Our target is the acylphosphatase from Litorilituus.

Target sequence: MTTKQIKAIVSGKVQRVWFRANTQKKAIELGLTGQAINLANGNVEVIACGEQADIEQLIAWLHIGSEKAVVDKVEVEELESVATFTDFTTG

Starting minibinder sequence: SRRERLLRRQQRRIIARLRAEGVPEEALAFLASIPLSKFAEHRRRLRRGEPSTLAGALARVIASGGVPAARAEELLRRILSEEDAELERALR

A model of the two together, with the target as the first chain:
Amino acid sequence: MTTKQIKAIVSGKVQRVWFRANTQKKAIELGLTGQAINLANGNVEVIACGEQADIEQLIAWLHIGSEKAVVDKVEVEELESVATFTDFTTG
Amino acid sequence: SRRERLLRRQQRRIIARLRAEGVPEEALAFLASIPLSKFAEHRRRLRRGEPSTLAGALARVIASGGVPAARAEELLRRILSEEDAELERALR
Repeated sequence: MTTKQIKAIVSGKVQRVWFRANTQKKAIELGLTGQAINLANGNVEVIACGEQADIEQLIAWLHIGSEKAVVDKVEVEELESVATFTDFTTG
Repeated sequence: SRRERLLRRQQRRIIARLRAEGVPEEALAFLASIPLSKFAEHRRRLRRGEPSTLAGALARVIASGGVPAARAEELLRRILSEEDAELERALR
């Protein structure tokens, strides 16, 4: 069994449009842990941990985003980190 | 509205064409789950040559089902382009 961890940087109109809250909801539905954090440059950073297939579904959703969000780019990096998350939070 | 009905019909046609090309049902379900307004936005971006994240989204789901990402992206761009031209004529 292998748990994967990724970091996604989401660019576009993605702050102040409920993007983090909807990312959290989707991640919980998929059984993923991690976080979605607003960055000072206007992007959102998403860290997601869990099964590969579930992570791929979250990444696909990030390309679409919440209703009012306008996503321009999703840049994904697979992490070698062993950071541990017990839930999915926003910040 | 007539626009919403035409968009929904087009979404169904795109899904049917992707199914005929062998795209897995889980990827088709993902496409069907996209709100019509989001679907329409990404179609317009592709028609205009603007960046669109829809192709990337589908490629990630389709690749997990065993279809190569590059093939998935090619199929989506071709089918969307053809269906967008059909929709634009219907809306005139």

Every structure and outcome you will meet here comes from a computational model, so treat each as plausible but untested by experiment.

## Design 1: I34R

If we engineer I34R into the binder, the target is predicted to find it a looser partner. Ile34 sits in a binder loop and rests against the target's Ile64. With arginine there, the model cannot settle on a placement for the binder. A charged side chain probably suits this greasy spot poorly. The starting design remains the parent, the one we build on.

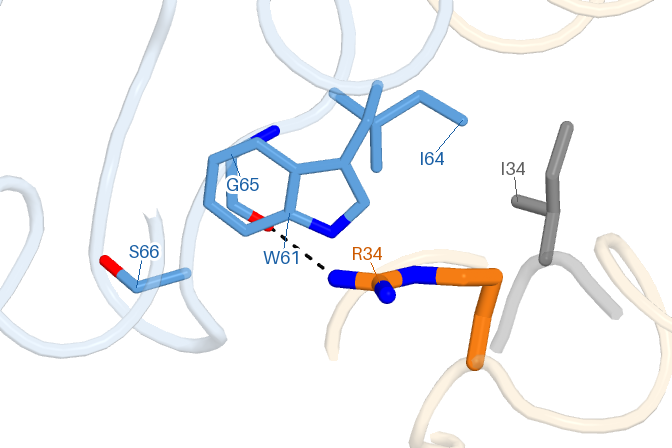
I34R near the target's Trp61, Ile64, Gly65 and Ser66, with the old side chain gray, the new one orange and target residues blue. Dashes in these pictures mark polar contacts in a single prediction; the text counts only contacts that most of the models share.

## Design 2: G56R

For G56R, the predicted outcome is a gain of affinity. Gly56, in the binder's helix 4, only grazes the target's His63, and arginine brushes both His63 and Asp72. The firmer changes are elsewhere: the binder's Arg45 forms a salt bridge with Asp72, and its Leu54 settles against the target's Ile64. The benefit may therefore be indirect. This design becomes the parent.

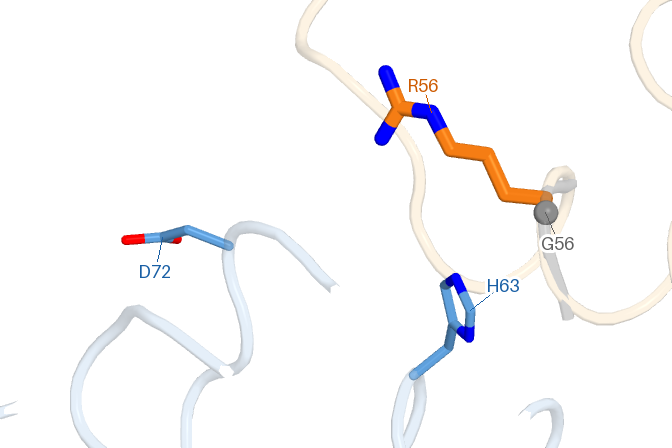
G56R with the target's His63 and Asp72.

## Design 3: S52Q

The model's verdict on S52Q is reduced binding. Position 52 lies in the binder loop before helix 4, and neither serine nor glutamine keeps up any contact with the target, so the contacts leave this loss unexplained. We keep the parent.

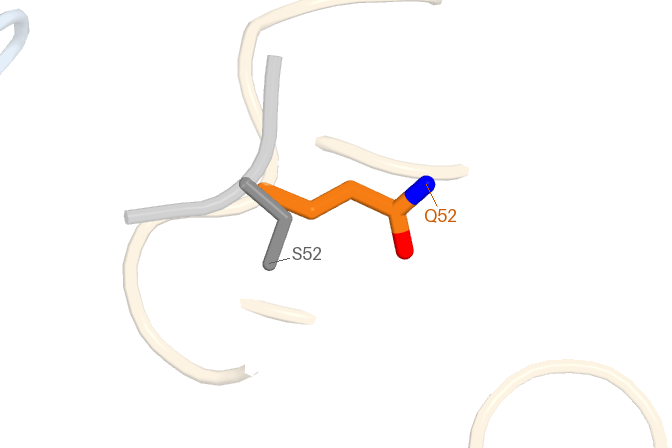
S52Q, with no target residue near enough to draw.

## Design 4: A57I

Put A57I into the binder, and we expect a far looser partner. Ala57, in helix 4, lies against Ala60 and His63 on a target helix. With isoleucine, no reliable arrangement of the complex emerges. The helices probably approach too closely here to admit a larger, branched side chain. Alanine stays.

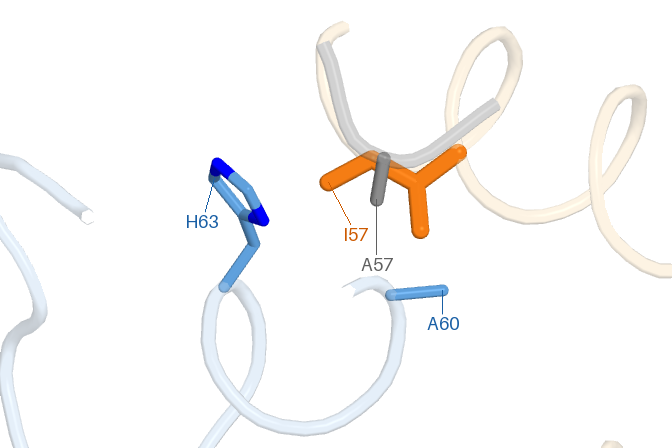
A57I with the target's Ala60 and His63.

## Design 5: T53A

With T53A, the prediction is a loss of affinity. The binder's loop residue Thr53 hydrogen-bonds to the backbone of the target's His63 and leans on His63, Val71 and Asp72. Alanine has no hydroxyl and less bulk, and the binder's position becomes uncertain. In this parent, threonine seems to help fasten the loop to the target, and we retain it.

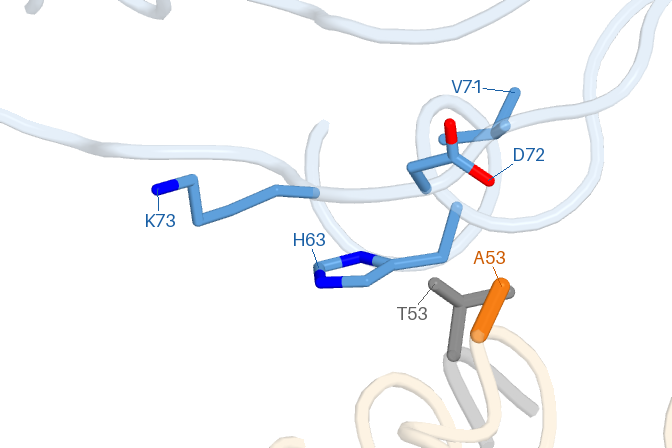
T53A with the target's His63, Val71, Asp72 and Lys73.

## Design 6: A55F

The computed verdict on A55F is improved binding. Neither alanine nor phenylalanine at this helix 4 position touches the target consistently, and the binder's Leu54 actually loses its packing on the target's Ile64. The ring might help within the binder itself, but the interface offers no explanation. We carry A55F forward.

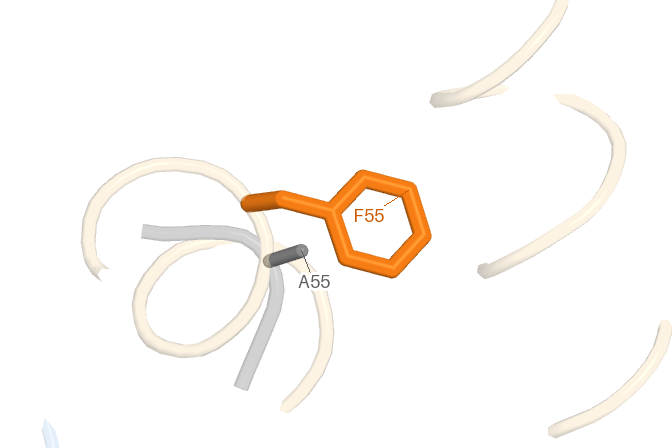
A55F, with no target residue within drawing range.

## Design 7: K38Q

If we introduce K38Q, the target should, by the model, find a much looser partner. Lys38, in the binder's helix 3, hydrogen-bonds to the backbone of the target's Ile64, Ser66 and Ala69, and lies against Ile64 and Glu67. With glutamine, we get no dependable complex.

Notice that a target helix ends at Ile64. Helix ends of this kind expose carbonyl oxygens, which welcome a positive charge. Lysine probably caps this one in a way that the shorter, neutral glutamine cannot. The parent stands.

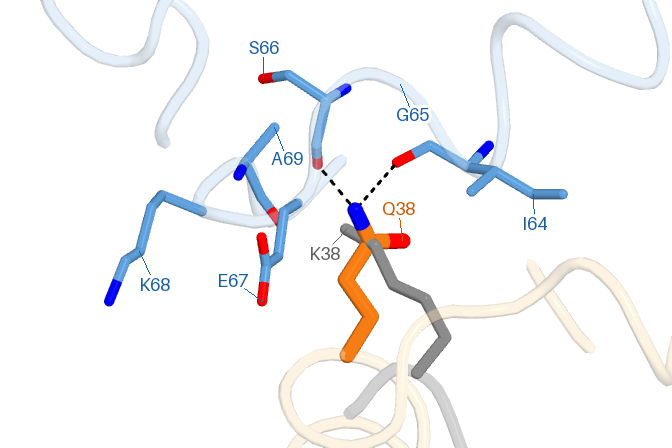
K38Q beside the target's stretch from Ile64 to Ala69.

## Design 8: P35Y, K38H and E41V

For P35Y, K38H and E41V together, the predicted outcome is a large loss of affinity. In the parent, the binder's loop residue Pro35 skims the target's Ile64 and Glu67, Glu41 in helix 3 skims Val70, and Lys38 makes its backbone hydrogen bonds. After the changes, the model has no clear placement for the binder. Losing the lysine is a natural suspect, since histidine is shorter and mostly uncharged, but we cannot separate the mutations. None is kept.

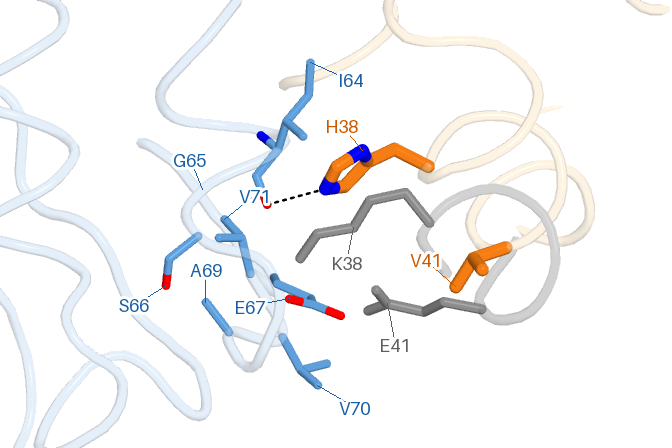
K38H and E41V with the target's Ile64, Gly65, Ser66, Glu67, Ala69, Val70 and Val71.

## Design 9: S52Q

The verdict on S52Q, now in the parent carrying Phe55, is reduced binding in the model. Again, neither side chain at this loop position engages the target, and the contacts give us no reason. Serine remains.

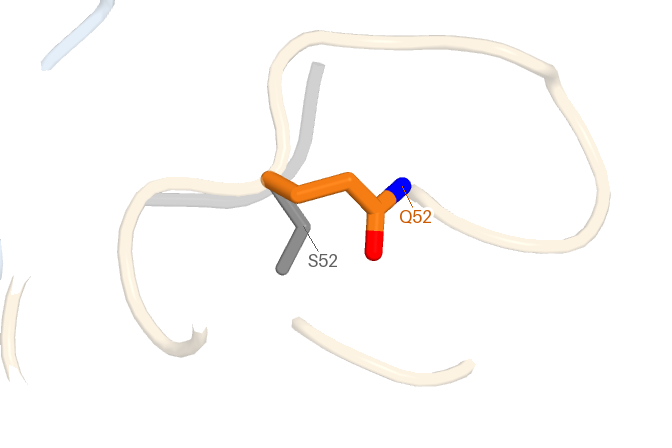
S52Q, with no target residue close enough to show.

## Design 10: S37K

Engineer S37K into the binder, and the target is expected to find a tighter partner. Ser37, in helix 3, just reaches the target's Glu67. You might imagine lysine pairing with that glutamate, but it makes no lasting target contact.

Instead, the binder shifts. Its His42 gains a hydrogen bond to the backbone of the target's His63, and its Leu54 packs against His63. Its Thr53 trades the His63 backbone for that residue's side chain and leaves Val71, while its Arg45 loses the salt bridge to Asp72. The new seating around His63 may account for the gain. This is our new parent.

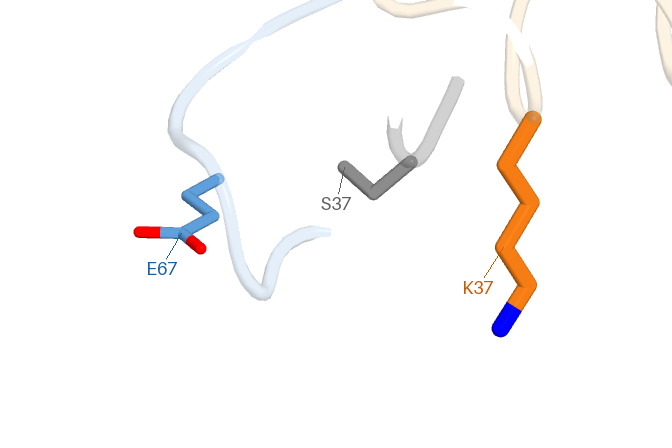
S37K with the target's Glu67.

## Design 11: K38Q

For K38Q in this shifted parent, we get a large predicted loss of affinity. The binder's Lys38 still bonds to the backbone of the target's Ile64, Ser66 and Ala69, and glutamine again leaves the docking unresolved. The lysine next door at 37 apparently cannot stand in for it. We keep Lys38.

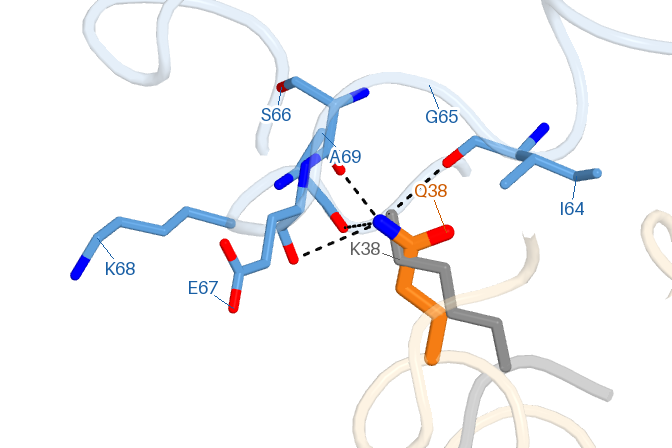
K38Q with target residues Ile64 through Ala69.

## Design 12: F30L

The modelled verdict on F30L is greatly reduced binding. Phe30, in the binder's helix 2, covers the target's Ala60, Trp61 and Ile64, and leucine touches those same residues. Further off, however, the binder's His42 loses its hydrogen bond to the target's His63 backbone, and the binder's Ser64 comes away from the target's Ala53. The broad, flat ring probably fills this patch better and holds the rest of the interface in position. Phenylalanine stays.

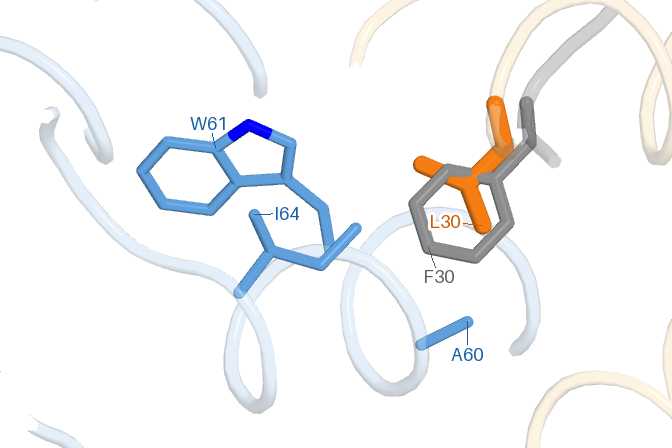
F30L with the target's Ala60, Trp61 and Ile64.

## Design 13: R45V

If we make R45V, the model expects a looser partner. Arg45 reaches from the binder's helix 3 to hydrogen-bond with the backbone of the target's Val71. Valine, short and nonpolar, holds no contact, and the binder moves.

The binder's Arg47 picks up a salt bridge to the target's Asp72, and its Thr53 returns to Val71 and the His63 backbone, leaving the His63 side chain. But its Phe30 slips off Trp61, and its His42 loses the bond to His63. The new contacts apparently fall short of repaying the losses, and the parent stands.

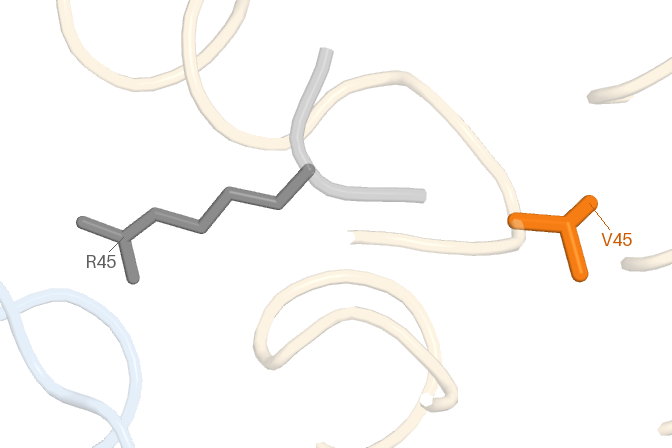
R45V, with the old binder laid onto the new pose and no target residue near enough to draw.

## Design 14: S52Q

For S52Q in the parent carrying Lys37, the predicted outcome is a gain of affinity. Serine has no steady contact, whereas glutamine now brushes the target's His63, Val74 and Glu75. Meanwhile, the binder's Thr53 gives up its hydrogen bond and packing with His63.

This same mutation hurt in two earlier parents. Perhaps the shift that came with S37K brings the loop within reach, although such light contacts are a thin explanation. We carry Gln52 forward.

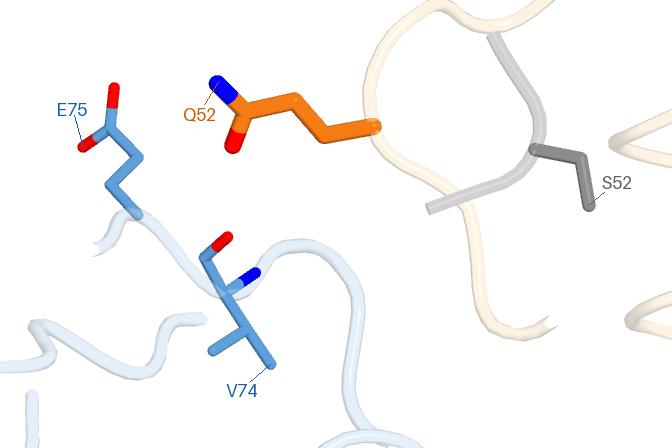
S52Q with the target's Val74 and Glu75, the old binder laid onto the new pose.

## Design 15: K38Q

The computed verdict on K38Q in this parent is sharply reduced binding. This time the complex is clear enough to inspect. The binder's Gln38 still rests on the target's Ile64, but lysine's hydrogen bonds to the backbone of Ile64, Ser66 and Ala69 are gone. That points to the charged tip as the part that matters. Lys38 stays.

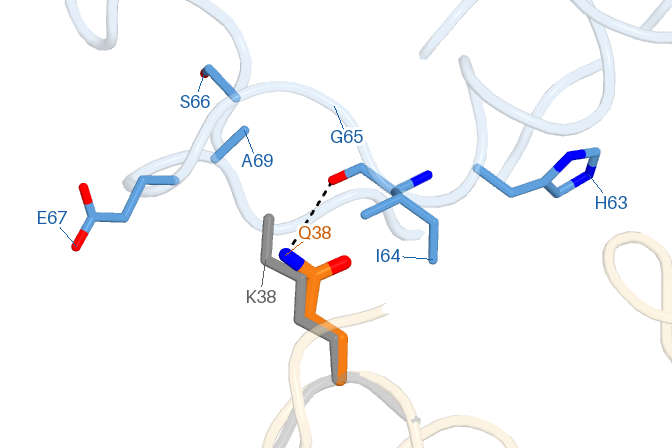
K38Q with the target's His63, Ile64, Gly65, Ser66, Glu67 and Ala69.

## Design 16: P24S, R56G and L58V

Build in P24S, R56G and L58V together, and the target is predicted to find a tighter partner. Position 24 is in a binder loop, and 56 and 58 are in helix 4. None holds a target contact before or after, so Arg56 has already lost its light touch when it reverts to glycine. Elsewhere, the binder's Glu26 gains a hydrogen bond to the target's Gln57. That may contribute, but we cannot credit any single mutation. All three go into the parent.

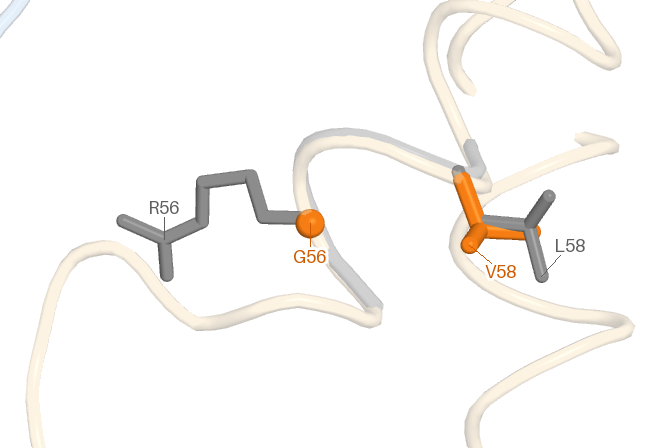
L58V and R56G, with no target residue close enough to draw.

## Design 17: R60H

With R60H, the prediction is a large loss of affinity. Arg60, in the binder's helix 4, lies along the target's Glu56 and forms a salt bridge with it. Histidine hardly reaches that glutamate. The binder's Glu26 also lets go of the target's Gln57, and its Phe30 leaves Trp61.

There are gains: the binder's Lys38 meets the target's Glu67, and its Thr53 and Ala57 engage His63. They seem a poor substitute for arginine's reach and charge, and we keep the parent.

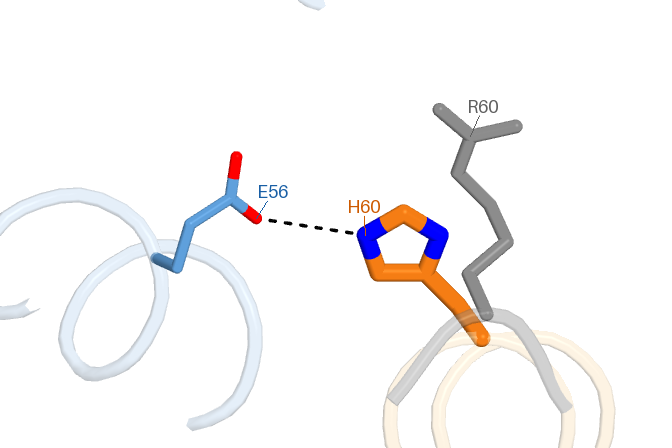
R60H with the target's Glu56, the old binder laid onto the new pose.

## The best design and what the target wants

The best overall is design 16, with this sequence: SRRERLLRRQQRRIIARLRAEGVSEEALAFLASIPLKKFAEHRRRLRRGEPQTLFGAVARVIASGGVPAARAEELLRRILSEEDAELERALR

It carries P24S, S37K, S52Q, A55F and L58V, with position 56 back at glycine. The model places it confidently and predicts much better binding than for the starting design.

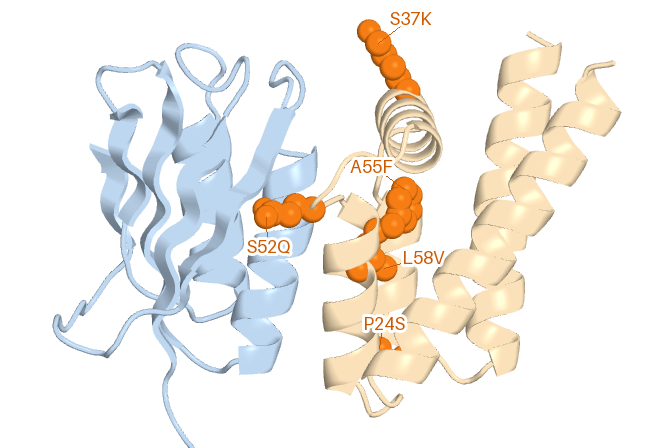
The final complex, with the target pale blue, the binder pale orange and side chains that differ from the start as orange spheres.

So what do the predictions favor? First, long, positively charged side chains at the polar sites. The binder's Lys38 bonds to the target's backbone at Ile64, Ser66, Glu67 and Ala69. Its Arg60 pairs with Glu56, and its Arg45 holds Asp72 and the Val71 backbone.

Second, they favor closely fitted nonpolar side chains along the target helix: an aromatic ring at binder position 30 over Ala60 and Trp61, a hydrophobic residue at 34 against Ile64, and a small one at 57 facing Ala60. The binder's Glu26, His42, Leu54, Val61 and Ser64 complete the interface, though none was mutated. Its Thr53 matters early on but is not among the final contacts.

The predictions argue against shorter, neutral replacements at binder positions 38, 45 and 60, and against charge at 34, a smaller side chain at 30 or bulk at 57. The predicted gains come from positions with little or no target contact, and as S52Q shows, their value can depend on the parent.